Q: What surface of the target does this nanobody cover?

A: The target is a MIF4G domain-containing protein from flowering plants (Mesangiospermae), possibly just one domain of it. The nanobody covers several helical stretches and a connecting loop, where hydrophobic side chains lie among polar and charged ones. All structures and binding effects here are computed, and none is an experimental measurement.

Q: Here are the starting sequences, each numbered sequentially, with no antibody numbering scheme.

Target: MTAPEQEAERRDKERMVKLRTLGNIRLIGELLKQKMVPEKIVHHIVQVLLGPDDKACPAEENVEAICQFFNTIGKQLDESPKSRRINDAYFNRLKELTSNPQLAPRLRFMVQDVLDLRTSNWVPRREEVICLLLNILL

Starting nanobody: QWQLVESGGGLVQAGGSLRLSCTASGFTVSTAYVGWYRQTAGNEREWVAFIYGDLPPDYADSVKGRFTISRDNAKNTVYLQMNSLKPEDTAVYYCAAFGIRRAGGSWGQGTPVTVSS

A model of the two together, with the target as the first chain:
């Protein structure tokens, strides 16, 4: 196996792990919506993905997973008074990431999209447009 | 491949106790999020208890103080000790495990528990 073939195989394995992680994160989020997992497990997962050092930039795959997770469970966390307070701290850290030069621009935009989603009370832009169209037509 | 086998179910009178076991193969239970769930006929599965790593276990309000989840890493097994059982605890009990970065989540086939009045 040549060096380019070894590198291609490594990238394929990393992609598979990333897809698995994002799938698992979505599943756990859906379980929270159904009250099938406790909120403290969700907080533990967020804290693992962000890492213990508030000043360090999380790995890019962790940032992508965090964004997917909040797209799934952010509304639920904000509806719980105790979790909302903790969620505020997460979003303060996410806001700092949007201007962190260690993070690729694509990921900074993904983080900004999550911040914007929370500001709109968890109404996705596409769903919001569909709701407006249905109200006009109906 | 992740596999889970529940055991320990049976018939017990109200006020009695049972210990359920969930034995895992293909993964190490201490590195997974493991939960107990139950399902009565015609209803959705409901969460009962949860364990992960060194975090304190968590319980549904309906079982707090009566049920205890624990883990034996040497036997790769998670337990549910059910005390002060009530007829409304009658259900098929399932364990489930999942990870963040690892392959698969898994459910066991269930172990039936009947609590007679």
């Amino acid at each position: 196996m040549t060096a380019p073939e070894q590198e291609a195989e490594r990238r394929d394995k990393e992609r598979m792990v990333k897809l698995r992680t994002l799938g698992n994160i979505r599943l756990i989020g859906e379980l929270l919506k159904q009250k099938m997992v406790p909120e403290k497990i969700v907080h533990h997962i967020v804290q693992v993905l962000l890492g213990p050092d508030d000043k360090a930039c999380p790995a890019e795959e962790n940032v992508e997973a965090i964004c997917q997770f909040f797209n799934t469970i952010g509304k639920q966390l904000d509806e719980s008074p105790k979790s909302r307070r903790i969620n505020d701290a997460y979003f303060n850290r996410l806001k700092e990431l949007t201007s962190n030069p260690q993070l690729a621009p694509r990921l900074r935009f993904m983080v900004q999209d999550v911040l914007d989603l929370r500001t709109s009370n968890w109404v996705p832009r596409r769903e919001e447009v569909i709701c407006l169209l249905l109200n006009i037509l109906l | 491949q992740w596999q889970l086998v529940e055991s320990g179910g049976g018939l017990v009178q109200a006020g009695g106790s049972l210990r359920l076991s969930c034995t895992a193969s293909g993964f190490t239970v201490s590195t997974a999020y493991v939960g107990w769930y139950r399902q009565t006929a015609g209803n959705e599965r409901e969460w009962v208890a949860f364990i992960y790593g060194d975090l304190p276990p968590d319980y549904a309000d309906s079982v707090k103080g009566r049920f205890t989840i624990s883990r034996d890493n040497a036997k790769n097994t998670v337990y549910l000790q059910m005390n002060s059982l009530k007829p409304e605890d009658t259900a098929v009990y399932y364990c489930a495990a999942f990870g963040i970065r690892r392959a698969g989540g898994s459910w066991g086939q269930g172990t039936p528990v009947t609590v007679s009045s």

Taking the best design so far as the baseline at each step, what does Y33L+P57W do?

A: Predicted binding is sharply reduced. Binder Tyr33, in CDR1, rests against target Ile41 and Ile45 and hydrogen-bonds to His44, while binder Pro57, in CDR2, only grazes target Lys40. The variant cannot be placed reliably. Leucine could not keep that hydrogen bond, but the bulky new tryptophan may share the blame.

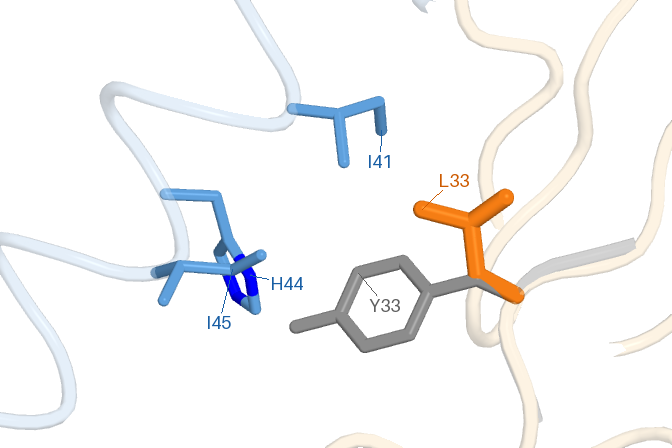
Y33L overlaid on the baseline pose, with the old side chain gray, the new one orange, and target Ile41, His44 and Ile45 blue. Here and below, any dashes link polar atoms that lie close in one sampled model; the text follows the consensus of the predictions, so the two can differ.

Q: What about R101T, in CDR3?

A: Predicted binding is essentially unchanged, so the baseline stays. Binder Arg101 hydrogen-bonds to target Asn62, whereas the shorter threonine just brushes Thr21 and Asn24. Nearby packing shifts: binder Tyr33 trades target Ile45 for Val37, binder Ile100 trades target Ile25 for Ile28, and binder Tyr52 gains target Ile41. Either the arginine's bond matters little or the repacking offsets its loss.

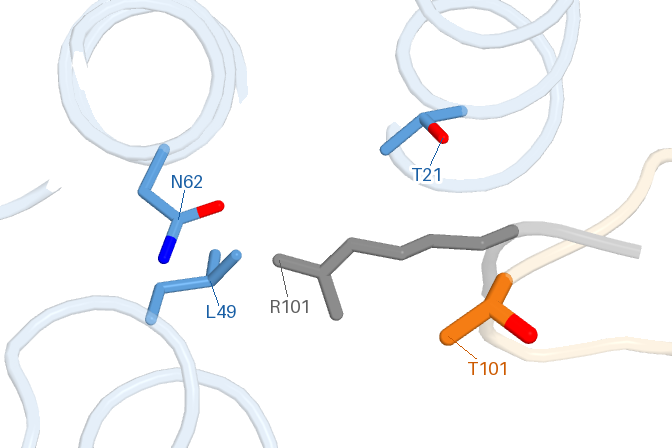
R101T beside target Thr21, Leu49 and Asn62.

Q: How does D58N, in CDR2, compare?

A: It scores about level with the baseline and is not kept. Binder Asp58 lies against target Pro38 and Lys40, which asparagine touches only lightly. The negative charge therefore seems dispensable, even beside a lysine.

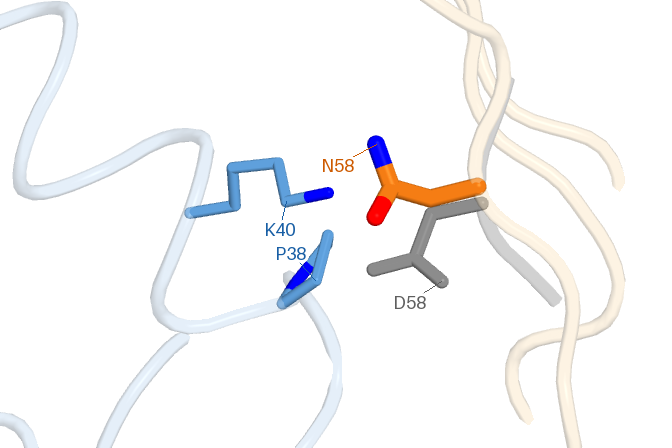
D58N with target Pro38 and Lys40.

Q: And F50Y?

A: It is computed to be strongly unfavorable. Binder Phe50, in CDR2, sits on a nonpolar patch formed by target Val37, Pro38 and Ile41. No dependable arrangement emerges for the tyrosine variant. Its added hydroxyl may lack room, or be buried without a hydrogen-bond partner.

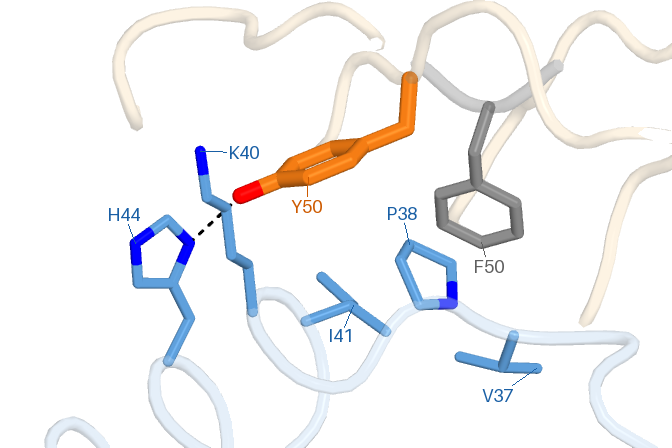
F50Y among target Val37, Pro38, Lys40, Ile41 and His44.

Q: What happens with Y52W+R101G?

A: The pair underperforms in silico. In the baseline, Tyr52 of CDR2 leans on target His44 and binder Arg101 bonds to target Asn62; the variant's contacts are uncertain. Threonine is tolerated at 101, so losing that bond is probably not the whole explanation. Tryptophan's bulk or glycine's flexibility could be responsible, and this step cannot separate them.

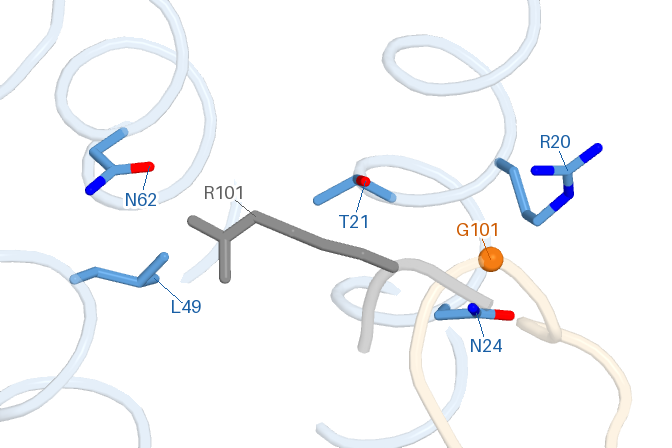
R101G overlaid on the baseline pose, near target Arg20, Thr21, Asn24, Leu49 and Asn62.

Q: How does Y33F fare?

A: It is expected to hurt. Phenylalanine retains the ring that meets target Ile41 and Ile45 but lacks a hydroxyl to bond with His44. Although the variant's placement is unclear, this single substitution suggests that the hydroxyl contributes.

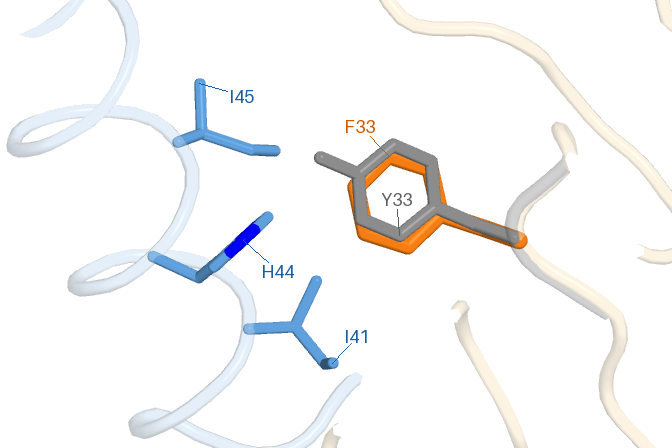
Y33F superimposed on the baseline pose, with target Ile41, His44 and Ile45.

Q: What does I100N do in CDR3?

A: Predicted binding is reduced. Binder Ile100 hydrogen-bonds through its backbone to target Asn24 and nestles against Ile25 and Ile45. The variant has no trustworthy modelled position, but a polar amide is plausibly a poor partner for those hydrophobic side chains.

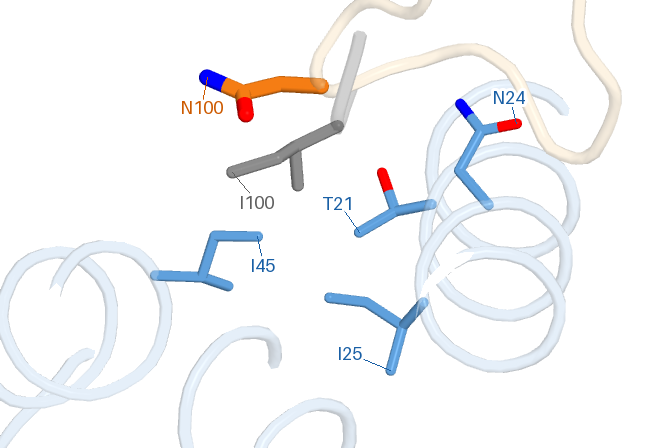
I100N laid onto the baseline pose, beside target Thr21, Asn24, Ile25 and Ile45.

Q: And Y33W+P57Q?

A: It scores far below the baseline, and how it would dock is unresolved. Tryptophan may not reproduce the fit of binder Tyr33 against target Ile41, His44 and Ile45. Binder Pro57 hardly reaches target Lys40, but its rigid ring could help shape CDR2. Both pairs that replace it fare worse than Y33F, though neither isolates its role.

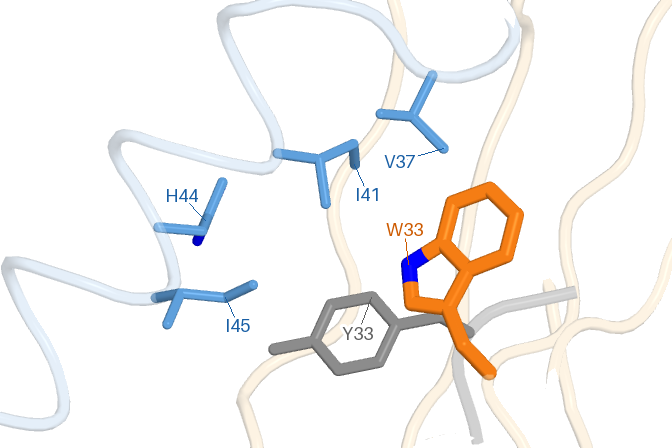
Y33W with target Val37, Ile41, His44 and Ile45.

Q: What comes of F98N+G99E?

A: This CDR3 pair is expected to hurt greatly. Binder Phe98 covers target Ile28, Leu31 and Val37, and binder Gly99 makes a backbone hydrogen bond to target Asn24. The new contacts cannot be assigned. Asparagine would give up hydrophobic coverage and glutamate would add bulk and charge, and either could be costly.

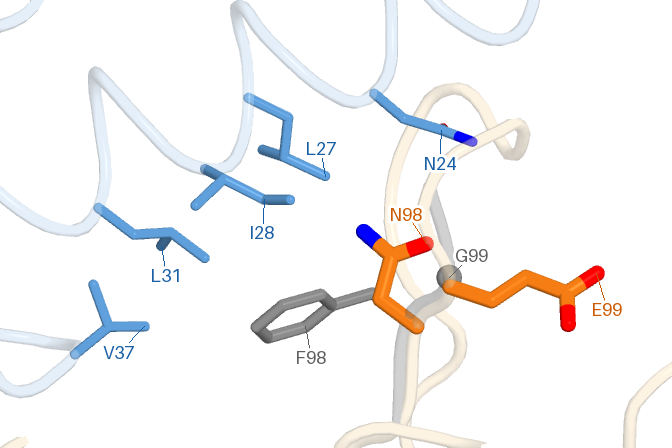
F98N+G99E overlaid on the baseline pose, with target Asn24, Leu27, Ile28, Leu31 and Val37.

Q: How about F50V?

A: It underperforms badly in silico, with no convincing placement. Valine is hydrophobic, but probably too short to span target Val37, Pro38 and Ile41 as the phenyl ring does.

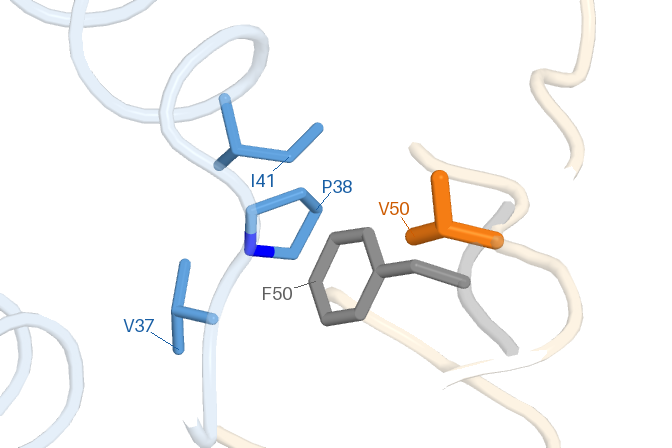
F50V facing target Val37, Pro38 and Ile41.

Q: And F50W, at the same position?

A: Predicted binding is greatly reduced, and the geometry is again uncertain. The larger ring may crowd the patch around target Pro38. With tyrosine and valine also disfavored, this site appears to select for phenylalanine's size and shape as well as its nonpolar character.

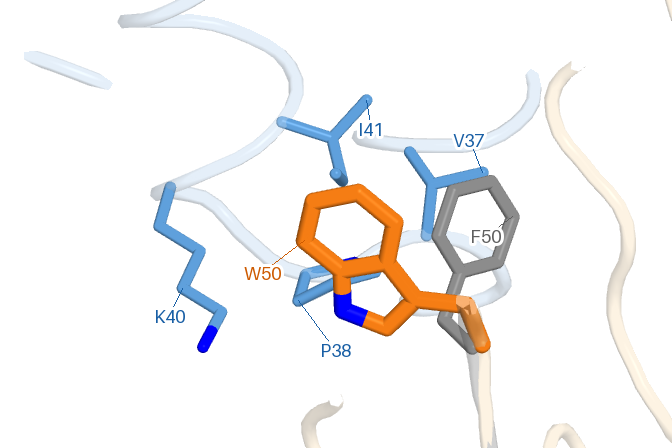
F50W superimposed on the baseline pose, near target Val37, Pro38, Lys40 and Ile41.

Q: What is the effect of G99S?

A: It is computed to be favorable and becomes the new baseline. Binder Ser99 makes the same backbone hydrogen bond to target Asn24 as glycine, so the contacts do not explain the gain. One possibility is that serine, being less flexible, steadies CDR3.

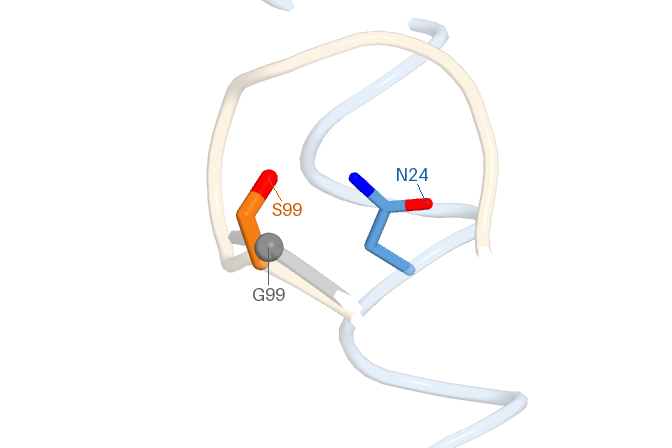
G99S next to target Asn24.

Q: With Ser99 in place, what does G105A do?

A: Predicted binding is about the same, and the substitution is not carried forward. Binder Gly105, in CDR3, has no consistent contact with the target. Alanine's methyl group brings only a glancing touch on target Leu27, apparently too little to matter.

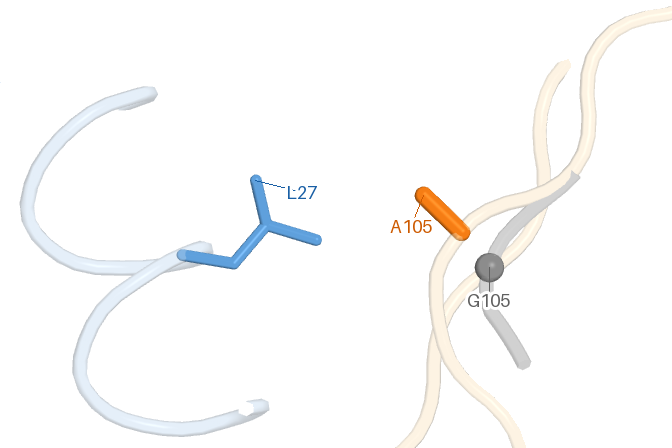
G105A near target Leu27.

Q: What about R102Y?

A: It scores far below the baseline. Binder Arg102, in CDR3, bonds to target Asn24 through its backbone, and the variant yields no reliable structure of the complex. Tyrosine could in principle make the same backbone bond, so the contacts leave this loss unexplained.

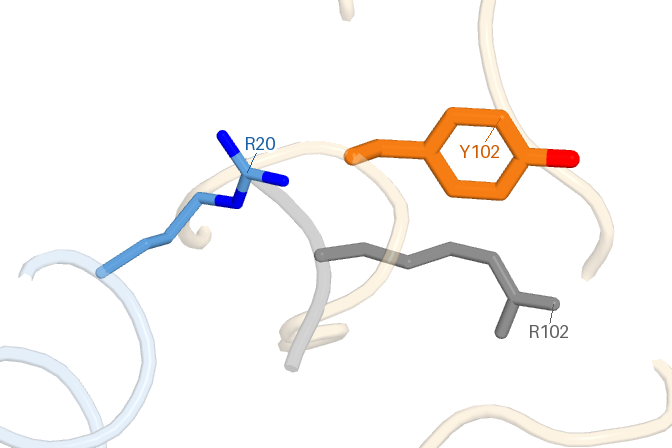
R102Y laid onto the baseline pose, beside target Arg20.

Q: How does F50Y behave on the Ser99 baseline?

A: It is again computed to be strongly unfavorable. The packing of binder Phe50 on target Val37, Pro38 and Ile41 gives way to an ill-defined complex. The change in CDR3 seems to do nothing to accommodate a hydroxyl here.

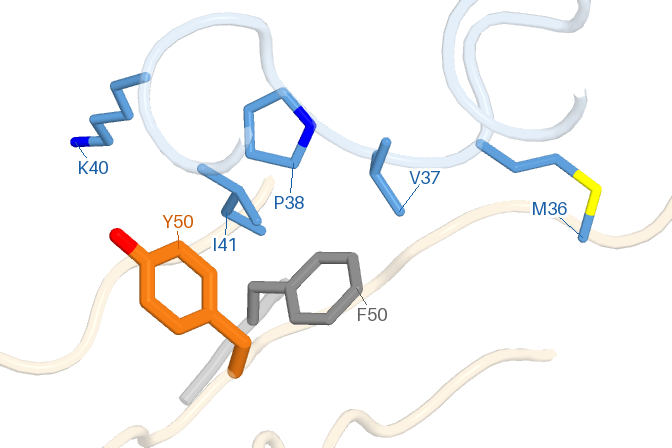
F50Y with target Met36, Val37, Pro38, Lys40 and Ile41.

Q: And L55G+D58V, both in CDR2?

A: The pair outperforms the baseline in silico and is kept. Binder Leu55 rests on target His44, a contact that glycine gives up. Binder Val58 meets target Pro38 and Lys40 as aspartate does, and may better suit the proline ring and the lysine's hydrocarbon stem. Elsewhere, binder Trp47 gains target Val37 and binder Tyr52 gains target Ile41, suggesting closer seating. Neither substitution can be credited alone.

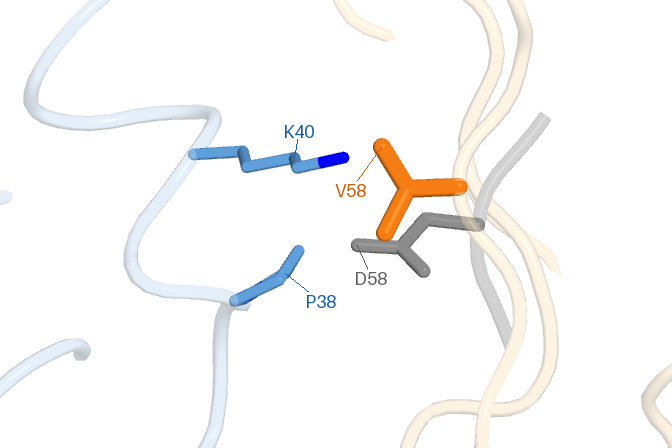
D58V against target Pro38 and Lys40.

Q: Which design ranks highest overall?

A: The one carrying L55G+D58V+G99S. Its predicted binding is much improved over the start, and its interface is modelled with moderate confidence.

Final nanobody: QWQLVESGGGLVQAGGSLRLSCTASGFTVSTAYVGWYRQTAGNEREWVAFIYGDGPPVYADSVKGRFTISRDNAKNTVYLQMNSLKPEDTAVYYCAAFSIRRAGGSWGQGTPVTVSS

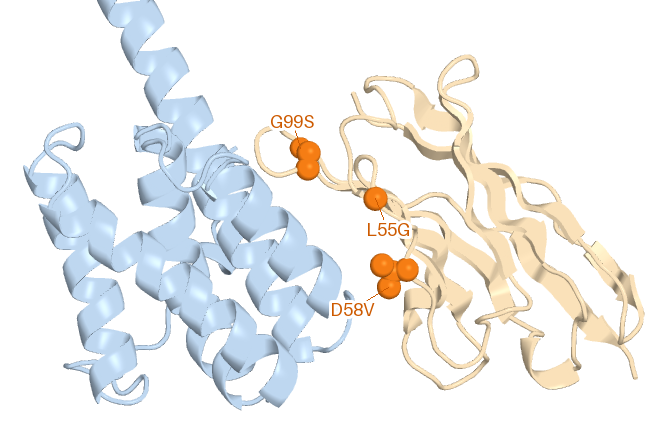
The whole final complex, with the target pale blue, the binder pale orange and the side chains that differ from the start as orange spheres.

Q: What does this target want from a binder?

A: The predictions favor closely fitted hydrophobic packing around target Val37, Pro38, Ile41 and Ile45, with hydrogen bonds to His44 and Asn24. On the binder, the clearest preferences are phenylalanine at 50, tyrosine with its hydroxyl at 33, and hydrophobic isoleucine at 100. Binder Phe98 and Tyr52 extend the packing, though they are varied only in pairs. Framework Tyr37 and Trp47 hold the target loop around Met36 and are never varied.

In CDR3, where the backbones of Ile100 and Arg102 engage target Asn24, the predictions favor serine over glycine at 99 and arginine over tyrosine at 102. In CDR2 they favor Gly55 together with Val58. Positions 101 and 105 tolerate the single substitutions tried. The predictions argue against resizing or adding a hydroxyl to binder Phe50, replacing Tyr33, or putting a polar side chain where Ile100 meets the target's isoleucines.